Interviewer: The target is an Fe-S metabolism associated domain-containing protein: MADMPARLAEIVDEFAAAPRDLVLEMLLEYADVIPPLPADAAGHEGMEQVPECQTAFFLRARVTPEGTVETLFDCPPEAPTTRAFAGILAEGLAGASAEEVLAVPDDLYQRMGLAQAISPLRVRGGTAILGRLKRQVREQLD

The starting minibinder is: GDEDDLDEELEAIDALDEDELEEAIFLALLKLKKRLERNDENAEEYREMYDRLKDVLYYNRDDMEIAIRALKEFIRLWFRNQ

This is the structural model for those sequences.
Amino acid sequence: MADMPARLAEIVDEFAAAPRDLVLEMLLEYADVIPPLPADAAGHEGMEQVPECQTAFFLRARVTPEGTVETLFDCPPEAPTTRAFAGILAEGLAGASAEEVLAVPDDLYQRMGLAQAISPLRVRGGTAILGRLKRQVREQLD
Amino acid sequence: GDEDDLDEELEAIDALDEDELEEAIFLALLKLKKRLERNDENAEEYREMYDRLKDVLYYNRDDMEIAIRALKEFIRLWFRNQ
Repeated sequence: MADMPARLAEIVDEFAAAPRDLVLEMLLEYADVIPPLPADAAGHEGMEQVPECQTAFFLRARVTPEGTVETLFDCPPEAPTTRAFAGILAEGLAGASAEEVLAVPDDLYQRMGLAQAISPLRVRGGTAILGRLKRQVREQLD
Repeated sequence: GDEDDLDEELEAIDALDEDELEEAIFLALLKLKKRLERNDENAEEYREMYDRLKDVLYYNRDDMEIAIRALKEFIRLWFRNQ
């Protein structure tokens, strides 16, 4: 039975242990870390929009032949909280196996204590990102 | 002109809903954080504005009047120091 990816678990633990006053600043660190889309993904081919994010946010998860998960995210600069949610996944899931990705709890962002710093609507948007990403991975394993 | 651009930005703030205000404040915090890394002659003003916007998110998130006022103050500061 797989555990969630080790790097993501570290990020979750850091947020969960942080003093309330630091949670927002820690989240800001992730607002600019998602990689730019490669040129062949500029038209969002094979990407899924996440309407729960209330912005033009797109994602794609691909399970490689080696069983690892590659992720792509696209999010406008005007949606920095959504970008930060994606940034946490981009860093935390890097190199992870499909089984490790599917082991990520659906309530990841709640466990991180983000409701202390951002609205429930934004937390629900992040939860939807994770849920749709995991569904894409699950579908590729069937 | 420049004053027309400022007025347009300030007026655009009045059109934001609660969720859009939250994102705009988060974006303002990100911009201020990056500016504070320069440690220039305006750092104290940026720190004070940063702390004010942070307090809005932690303590006044659902008070749109306070949030709009704080964000407009940020816009004026940003315009003045560009």

Designer: Every structure and effect on binding discussed here comes from computation, not measurement.

Interviewer: The first candidate combines D19H, E23A and Y58W. Binder Asp19 touches target Leu121 and Arg122, Glu23 hydrogen-bonds to target Thr81, and Tyr58 lies against target Arg20, Asp21, Leu24 and Ala117. How does it fare?

Designer: It is strongly disfavored by the calculation. His19 keeps the old contacts, but Ala23 only grazes the target, and Trp58 loses tyrosine's hydrogen bonds to the target backbone. Either loss could be responsible.

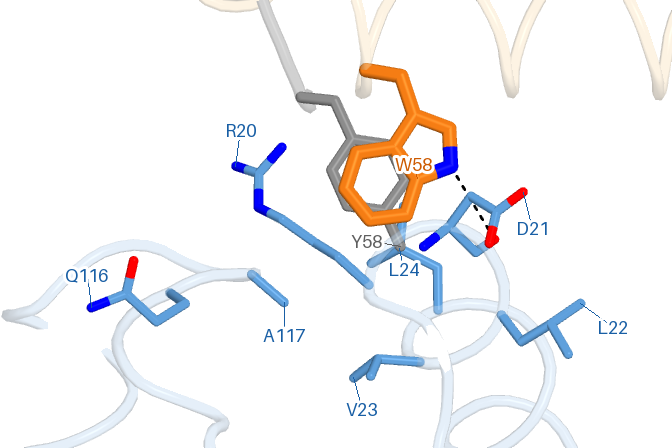
Y58W beside target Arg20, Asp21 and Leu24, with the old side chain gray, the new one orange and target residues blue. Dashes in these pictures mark polar contacts in a single prediction; the text goes by what most predictions agree on, which may be fewer bonds.

Interviewer: What about K54R? Binder Lys54 forms a salt bridge with target Glu25 and a hydrogen bond to the backbone of target Asp21.

Designer: Predicted binding is about the same, so lysine stays. Arginine drops the hydrogen bond but keeps the salt bridge, suggesting that positive charge suffices.

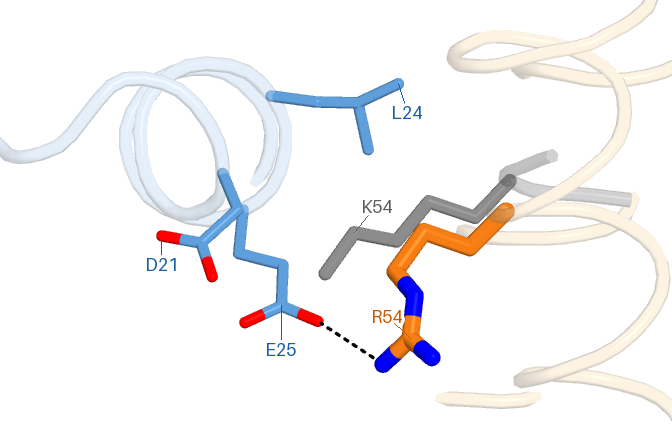
K54R with target Asp21, Leu24 and Glu25.

Interviewer: And I13V, in the binder's first helix, where isoleucine has no consistent target contact?

Designer: The calculation is indifferent. Valine also sits away from the interface, and is not kept.

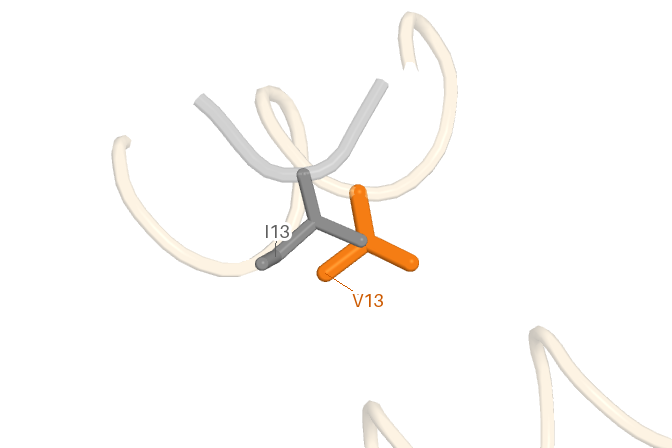
I13V, with no target residue near enough to draw.

Interviewer: D19Y replaces the aspartate that rests on target Leu121 and bonds through its backbone to target Arg122.

Designer: Predicted binding hardly changes, so the starting design remains the current lead. Tyrosine adds packing on target Gln54 and Arg122, and the backbone bond survives, probably because it needs no particular side chain.

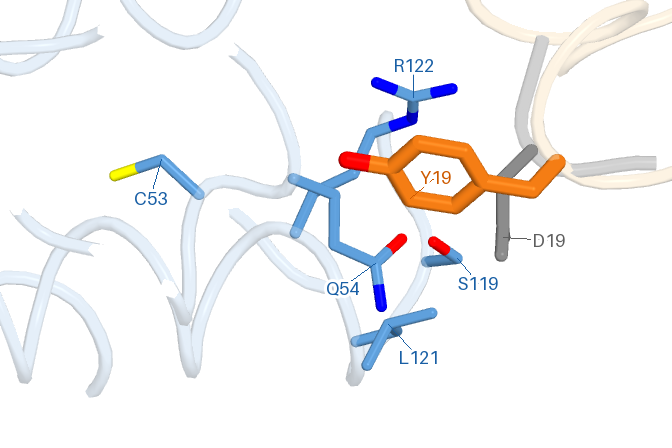
D19Y near target Gln54, Leu121 and Arg122.

Interviewer: Take E20P, E22D and L29Y, all in the second helix. Binder Glu20 brushes target Arg122, Glu22 hydrogen-bonds to target Ser119, and Leu29 contacts target Leu24 and Leu28.

Designer: Together they are predicted to impair binding severely. The complex cannot be placed reliably, so any explanation is speculative. Proline may disturb the helix, aspartate may fall short of the serine, or tyrosine may be too bulky.

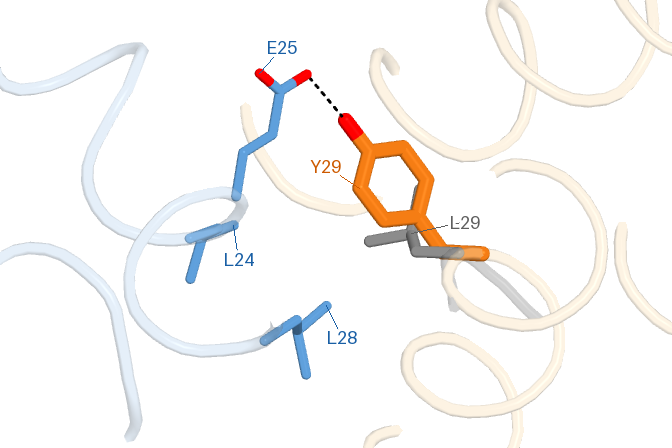
L29Y with target Leu24, Glu25 and Leu28.

Interviewer: What does L30Y do? Binder Leu30 sits against target Leu28 and Ala31.

Designer: It is favored by the calculation and becomes the current lead. Tyr30 lies against target Ala31, Asp32 and Pro80, and hydrogen-bonds to Asp32. A ring with a hydroxyl tip seems to suit this nonpolar patch with an acidic edge. Nearby contacts shift too, with binder Glu23 leaving target Thr81.

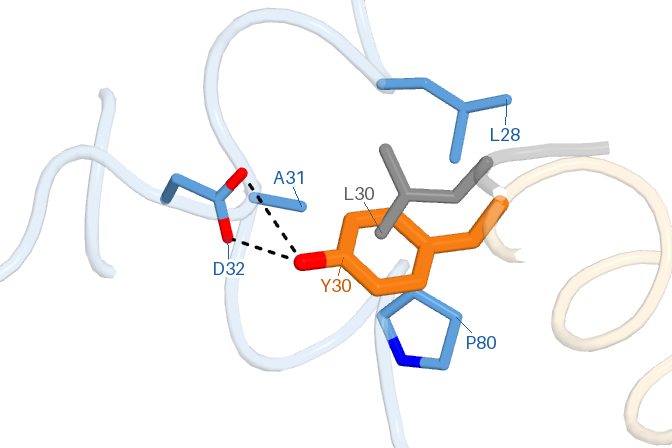
L30Y among target Leu28, Ala31, Asp32 and Pro80.

Interviewer: On that background come L29T, Y59M and R61K. Binder Leu29 touches target Leu24, Tyr59 skims target Arg20 and Asp21, and Arg61 contacts target Ile118 and bonds to the backbone of target Ala117.

Designer: The set is predicted to impair binding. Thr29 still meets the leucine, Met59 has no stable contact, and Lys61 loses the hydrogen bond. Arginine's longer reach may matter, though it is not tested alone.

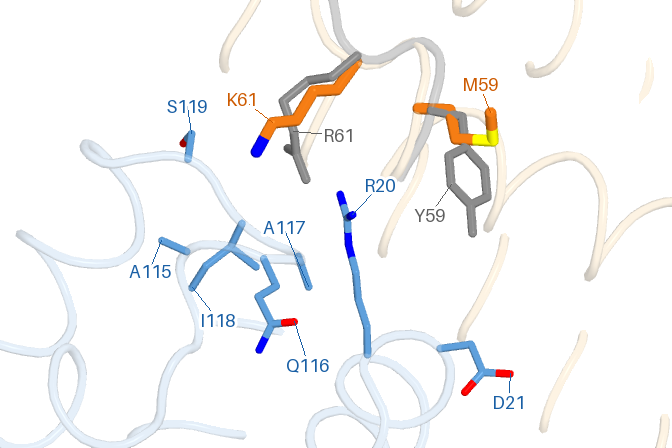
R61K and Y59M near target Arg20, Asp21, Ala117 and Ile118.

Interviewer: How about E22Q, L27A and K34R? Binder Glu22 now engages target Arg122 as well as Ser119, Leu27 covers target Glu78 and Pro80, and Lys34 pairs with target Asp32.

Designer: The calculation disfavors this candidate. Arg34 preserves its salt bridge, but Gln22 loses its polar contacts and Ala27 retains only the proline. Lost charge and reduced packing are both plausible causes.

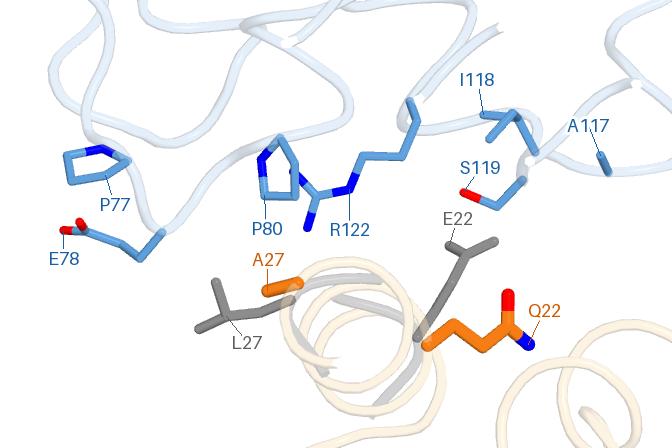
E22Q and L27A with target Glu78, Pro80, Ser119 and Arg122.

Interviewer: E22L alone replaces that same glutamate, the partner of target Ser119 and Arg122.

Designer: It is predicted to impair binding. Leucine makes no lasting contact, and although binder Asp19 picks up both partners, that apparently fails to compensate. A carboxylate at position 22 seems valuable in itself.

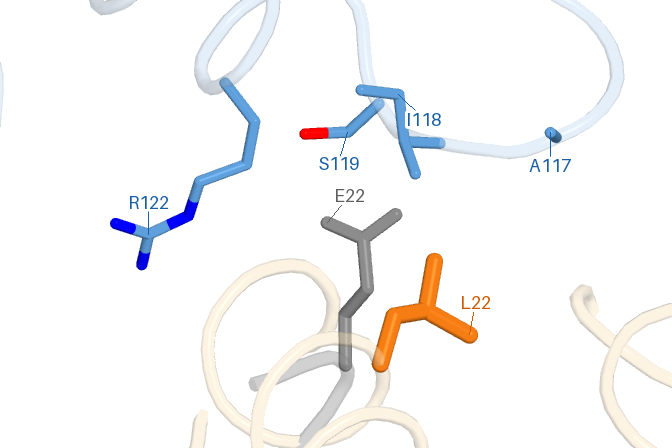
E22L near target Ser119 and Arg122.

Interviewer: Consider D19Q, K33P and Y59V. Binder Asp19 meets target Leu121 and Arg122, Lys33 lies on target Leu28 and pairs with target Glu29, and Tyr59 is peripheral.

Designer: This combination is disfavored by the calculation. Gln19 retains the contacts, while Pro33 and Val59 have none that persist. I suspect the proline, which removes a salt bridge and fits poorly within a helix.

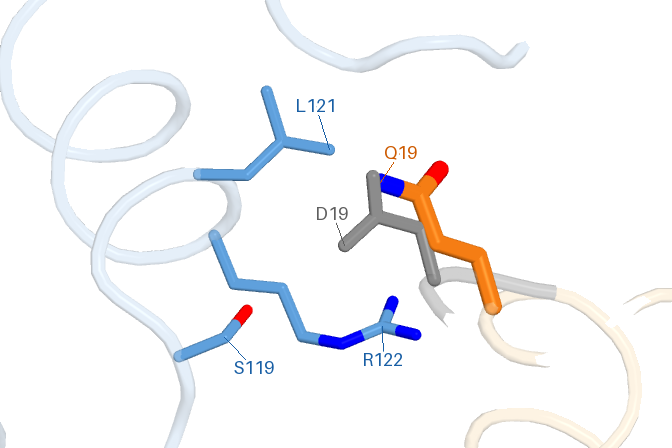
D19Q beside target Ser119, Leu121 and Arg122.

Interviewer: What of L27K, Y50H and Y58R? Binder Leu27 contacts target Glu78 and Pro80, Tyr50 rests on target Glu25, and Tyr58 spans target Arg20, Asp21, Leu24, Gln116 and Ala117.

Designer: They are predicted to impair binding greatly. Lys27 keeps its neighbors, but His50 scarcely reaches the glutamate, and Arg58 holds only target Asp21, through a salt bridge. That new charge pair may be a poor trade for broad packing.

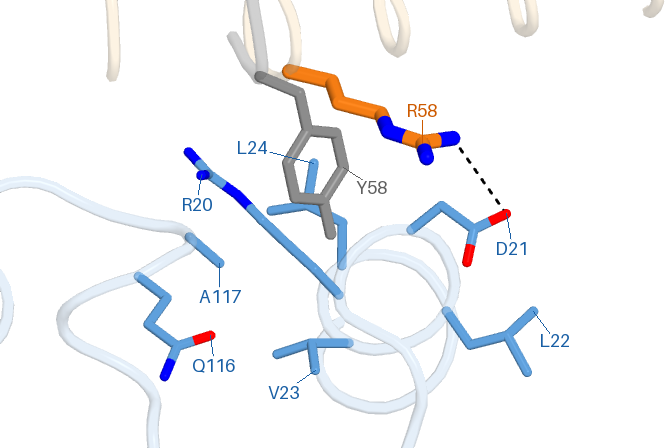
Y58R with target Arg20, Asp21, Leu24 and Ala117.

Interviewer: Then E23Q, L29A and Y58Q? Binder Glu23 pairs with target Arg122, Leu29 touches target Leu24, and Tyr58 has that same broad footprint.

Designer: The calculation disfavors them. Gln23 exchanges the salt bridge for a hydrogen bond, Ala29 loses the leucine, and Gln58 keeps only target Arg20 and Leu24. Each site gives something up, so the cost may be shared.

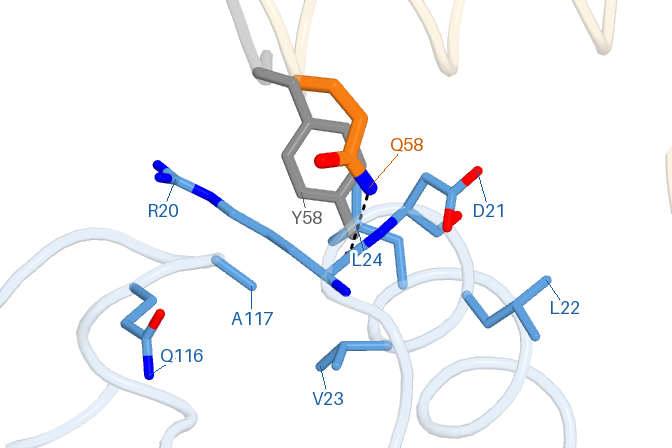
Y58Q near target Arg20, Asp21 and Leu24.

Interviewer: F26N replaces the binder ring that nestles against target Leu24, Thr81 and Ile118.

Designer: Predicted binding is essentially unchanged. Asparagine touches only the threonine, and binder Glu22 loses its salt bridge. The contacts do not explain why this costs so little.

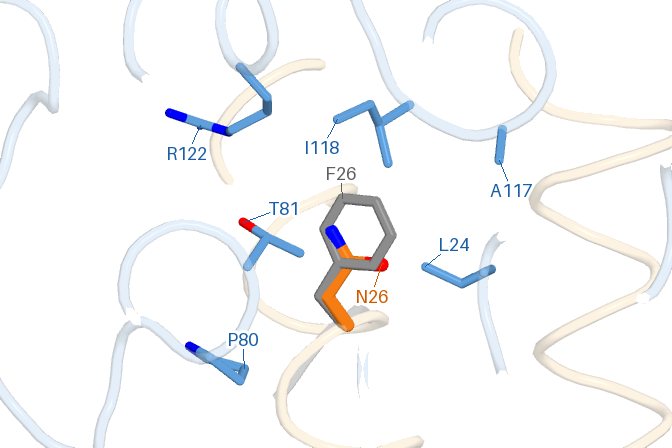
F26N with target Leu24, Thr81 and Ile118.

Interviewer: And F26W, enlarging the phenylalanine among those same neighbors?

Designer: The calculation is again neutral, and the current lead keeps Phe26. Tryptophan additionally reaches target Leu27, Leu28 and Ala117, so more contact here need not mean better predicted binding.

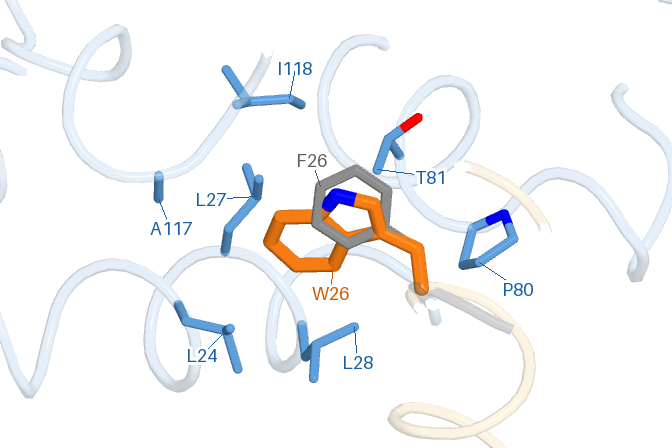
F26W among target Leu24, Leu27, Leu28, Thr81 and Ile118.

Interviewer: Now D19H, L27K and L29Y. Binder Asp19 touches target Leu121 and Arg122, Leu27 target Glu78 and Pro80, and Leu29 target Leu24.

Designer: This candidate is heavily disfavored by the calculation. His19 keeps its contacts, Lys27 loses the proline, and Tyr29 adds target Leu28. Binder Lys54 loses its salt bridge, and binder Glu37 sits near the like-charged target Glu29. The bulky tyrosine may shift the helices, but each of these mutations has appeared in another poor combination.

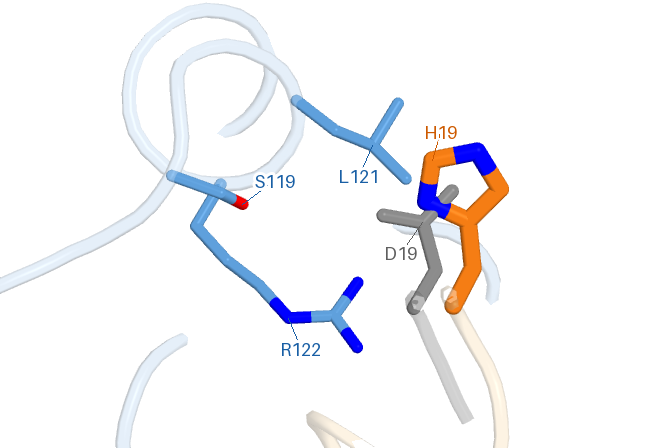
D19H beside target Ser119, Leu121 and Arg122.

Interviewer: What happens with F26I, K34H and Y58L? Binder Phe26 contacts target Leu24, Thr81 and Ile118, Lys34 pairs with target Asp32, and Tyr58 covers the patch around target Arg20.

Designer: They are predicted to improve binding, giving a new current lead. Ile26 moves onto target Pro80, and His34 lies against and hydrogen-bonds to target Asp32. Leu58 contacts target Arg20, Asp21 and Ala117, keeping a bond from its own backbone to Arg20. Binder Lys33 switches its salt bridge to target Asp32, while Tyr30 gains a bond to the backbone of target Ala31. A closer fit around that aspartate may help, but no single mutation can take the credit.

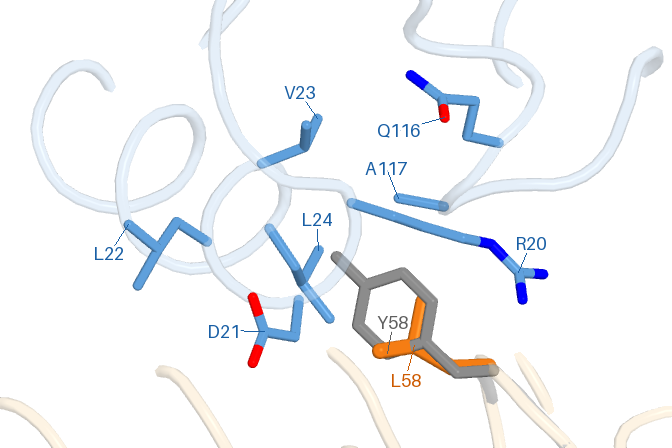
Y58L with target Arg20, Asp21, Leu24 and Ala117.

Interviewer: Which design is best overall?

Designer: That one, carrying F26I, L30Y, K34H and Y58L. It is strongly favored over the start, and its predicted interface is confident. Its sequence is: GDEDDLDEELEAIDALDEDELEEAIILALYKLKHRLERNDENAEEYREMYDRLKDVLLYNRDDMEIAIRALKEFIRLWFRNQ

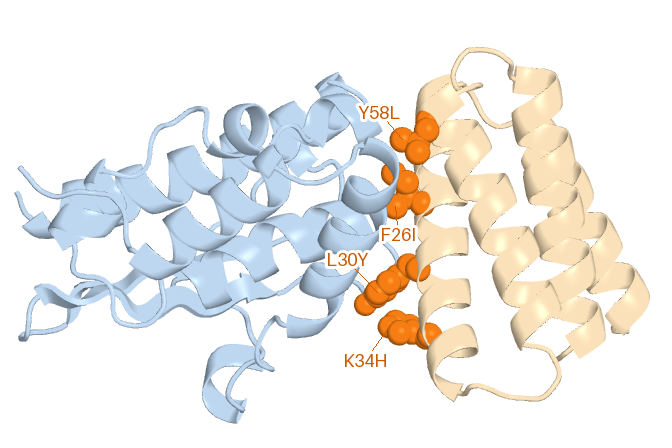
The final complex, with the target pale blue, the binder pale orange and side chains that differ from the start as orange spheres.

Interviewer: So what does this target want from a binder?

Designer: The predictions favor polar anchors around nonpolar packing, supplied mainly by the second and third helices. The clearest single-mutation evidence supports tyrosine at binder position 30, reaching target Asp32 and Pro80, and glutamate at 22, facing target Ser119 and Arg122. Lysine or arginine serves at 54, opposite target Glu25, while positions 19 and 26 tolerate varied side chains.

Combined mutations give weaker evidence. They favor keeping binder Glu23 by target Arg122, leucines at 27 and 29 against target Pro80 and Leu24, Lys33 and His34 by target Asp32, and Arg61 at the backbone of target Ala117. At 58, beside target Arg20, leucine or tyrosine looks preferable to tryptophan, arginine or glutamine. The predictions argue against removing the acid at 22 and, more tentatively, against prolines in the second helix, lysine at 27 and tyrosine at 29.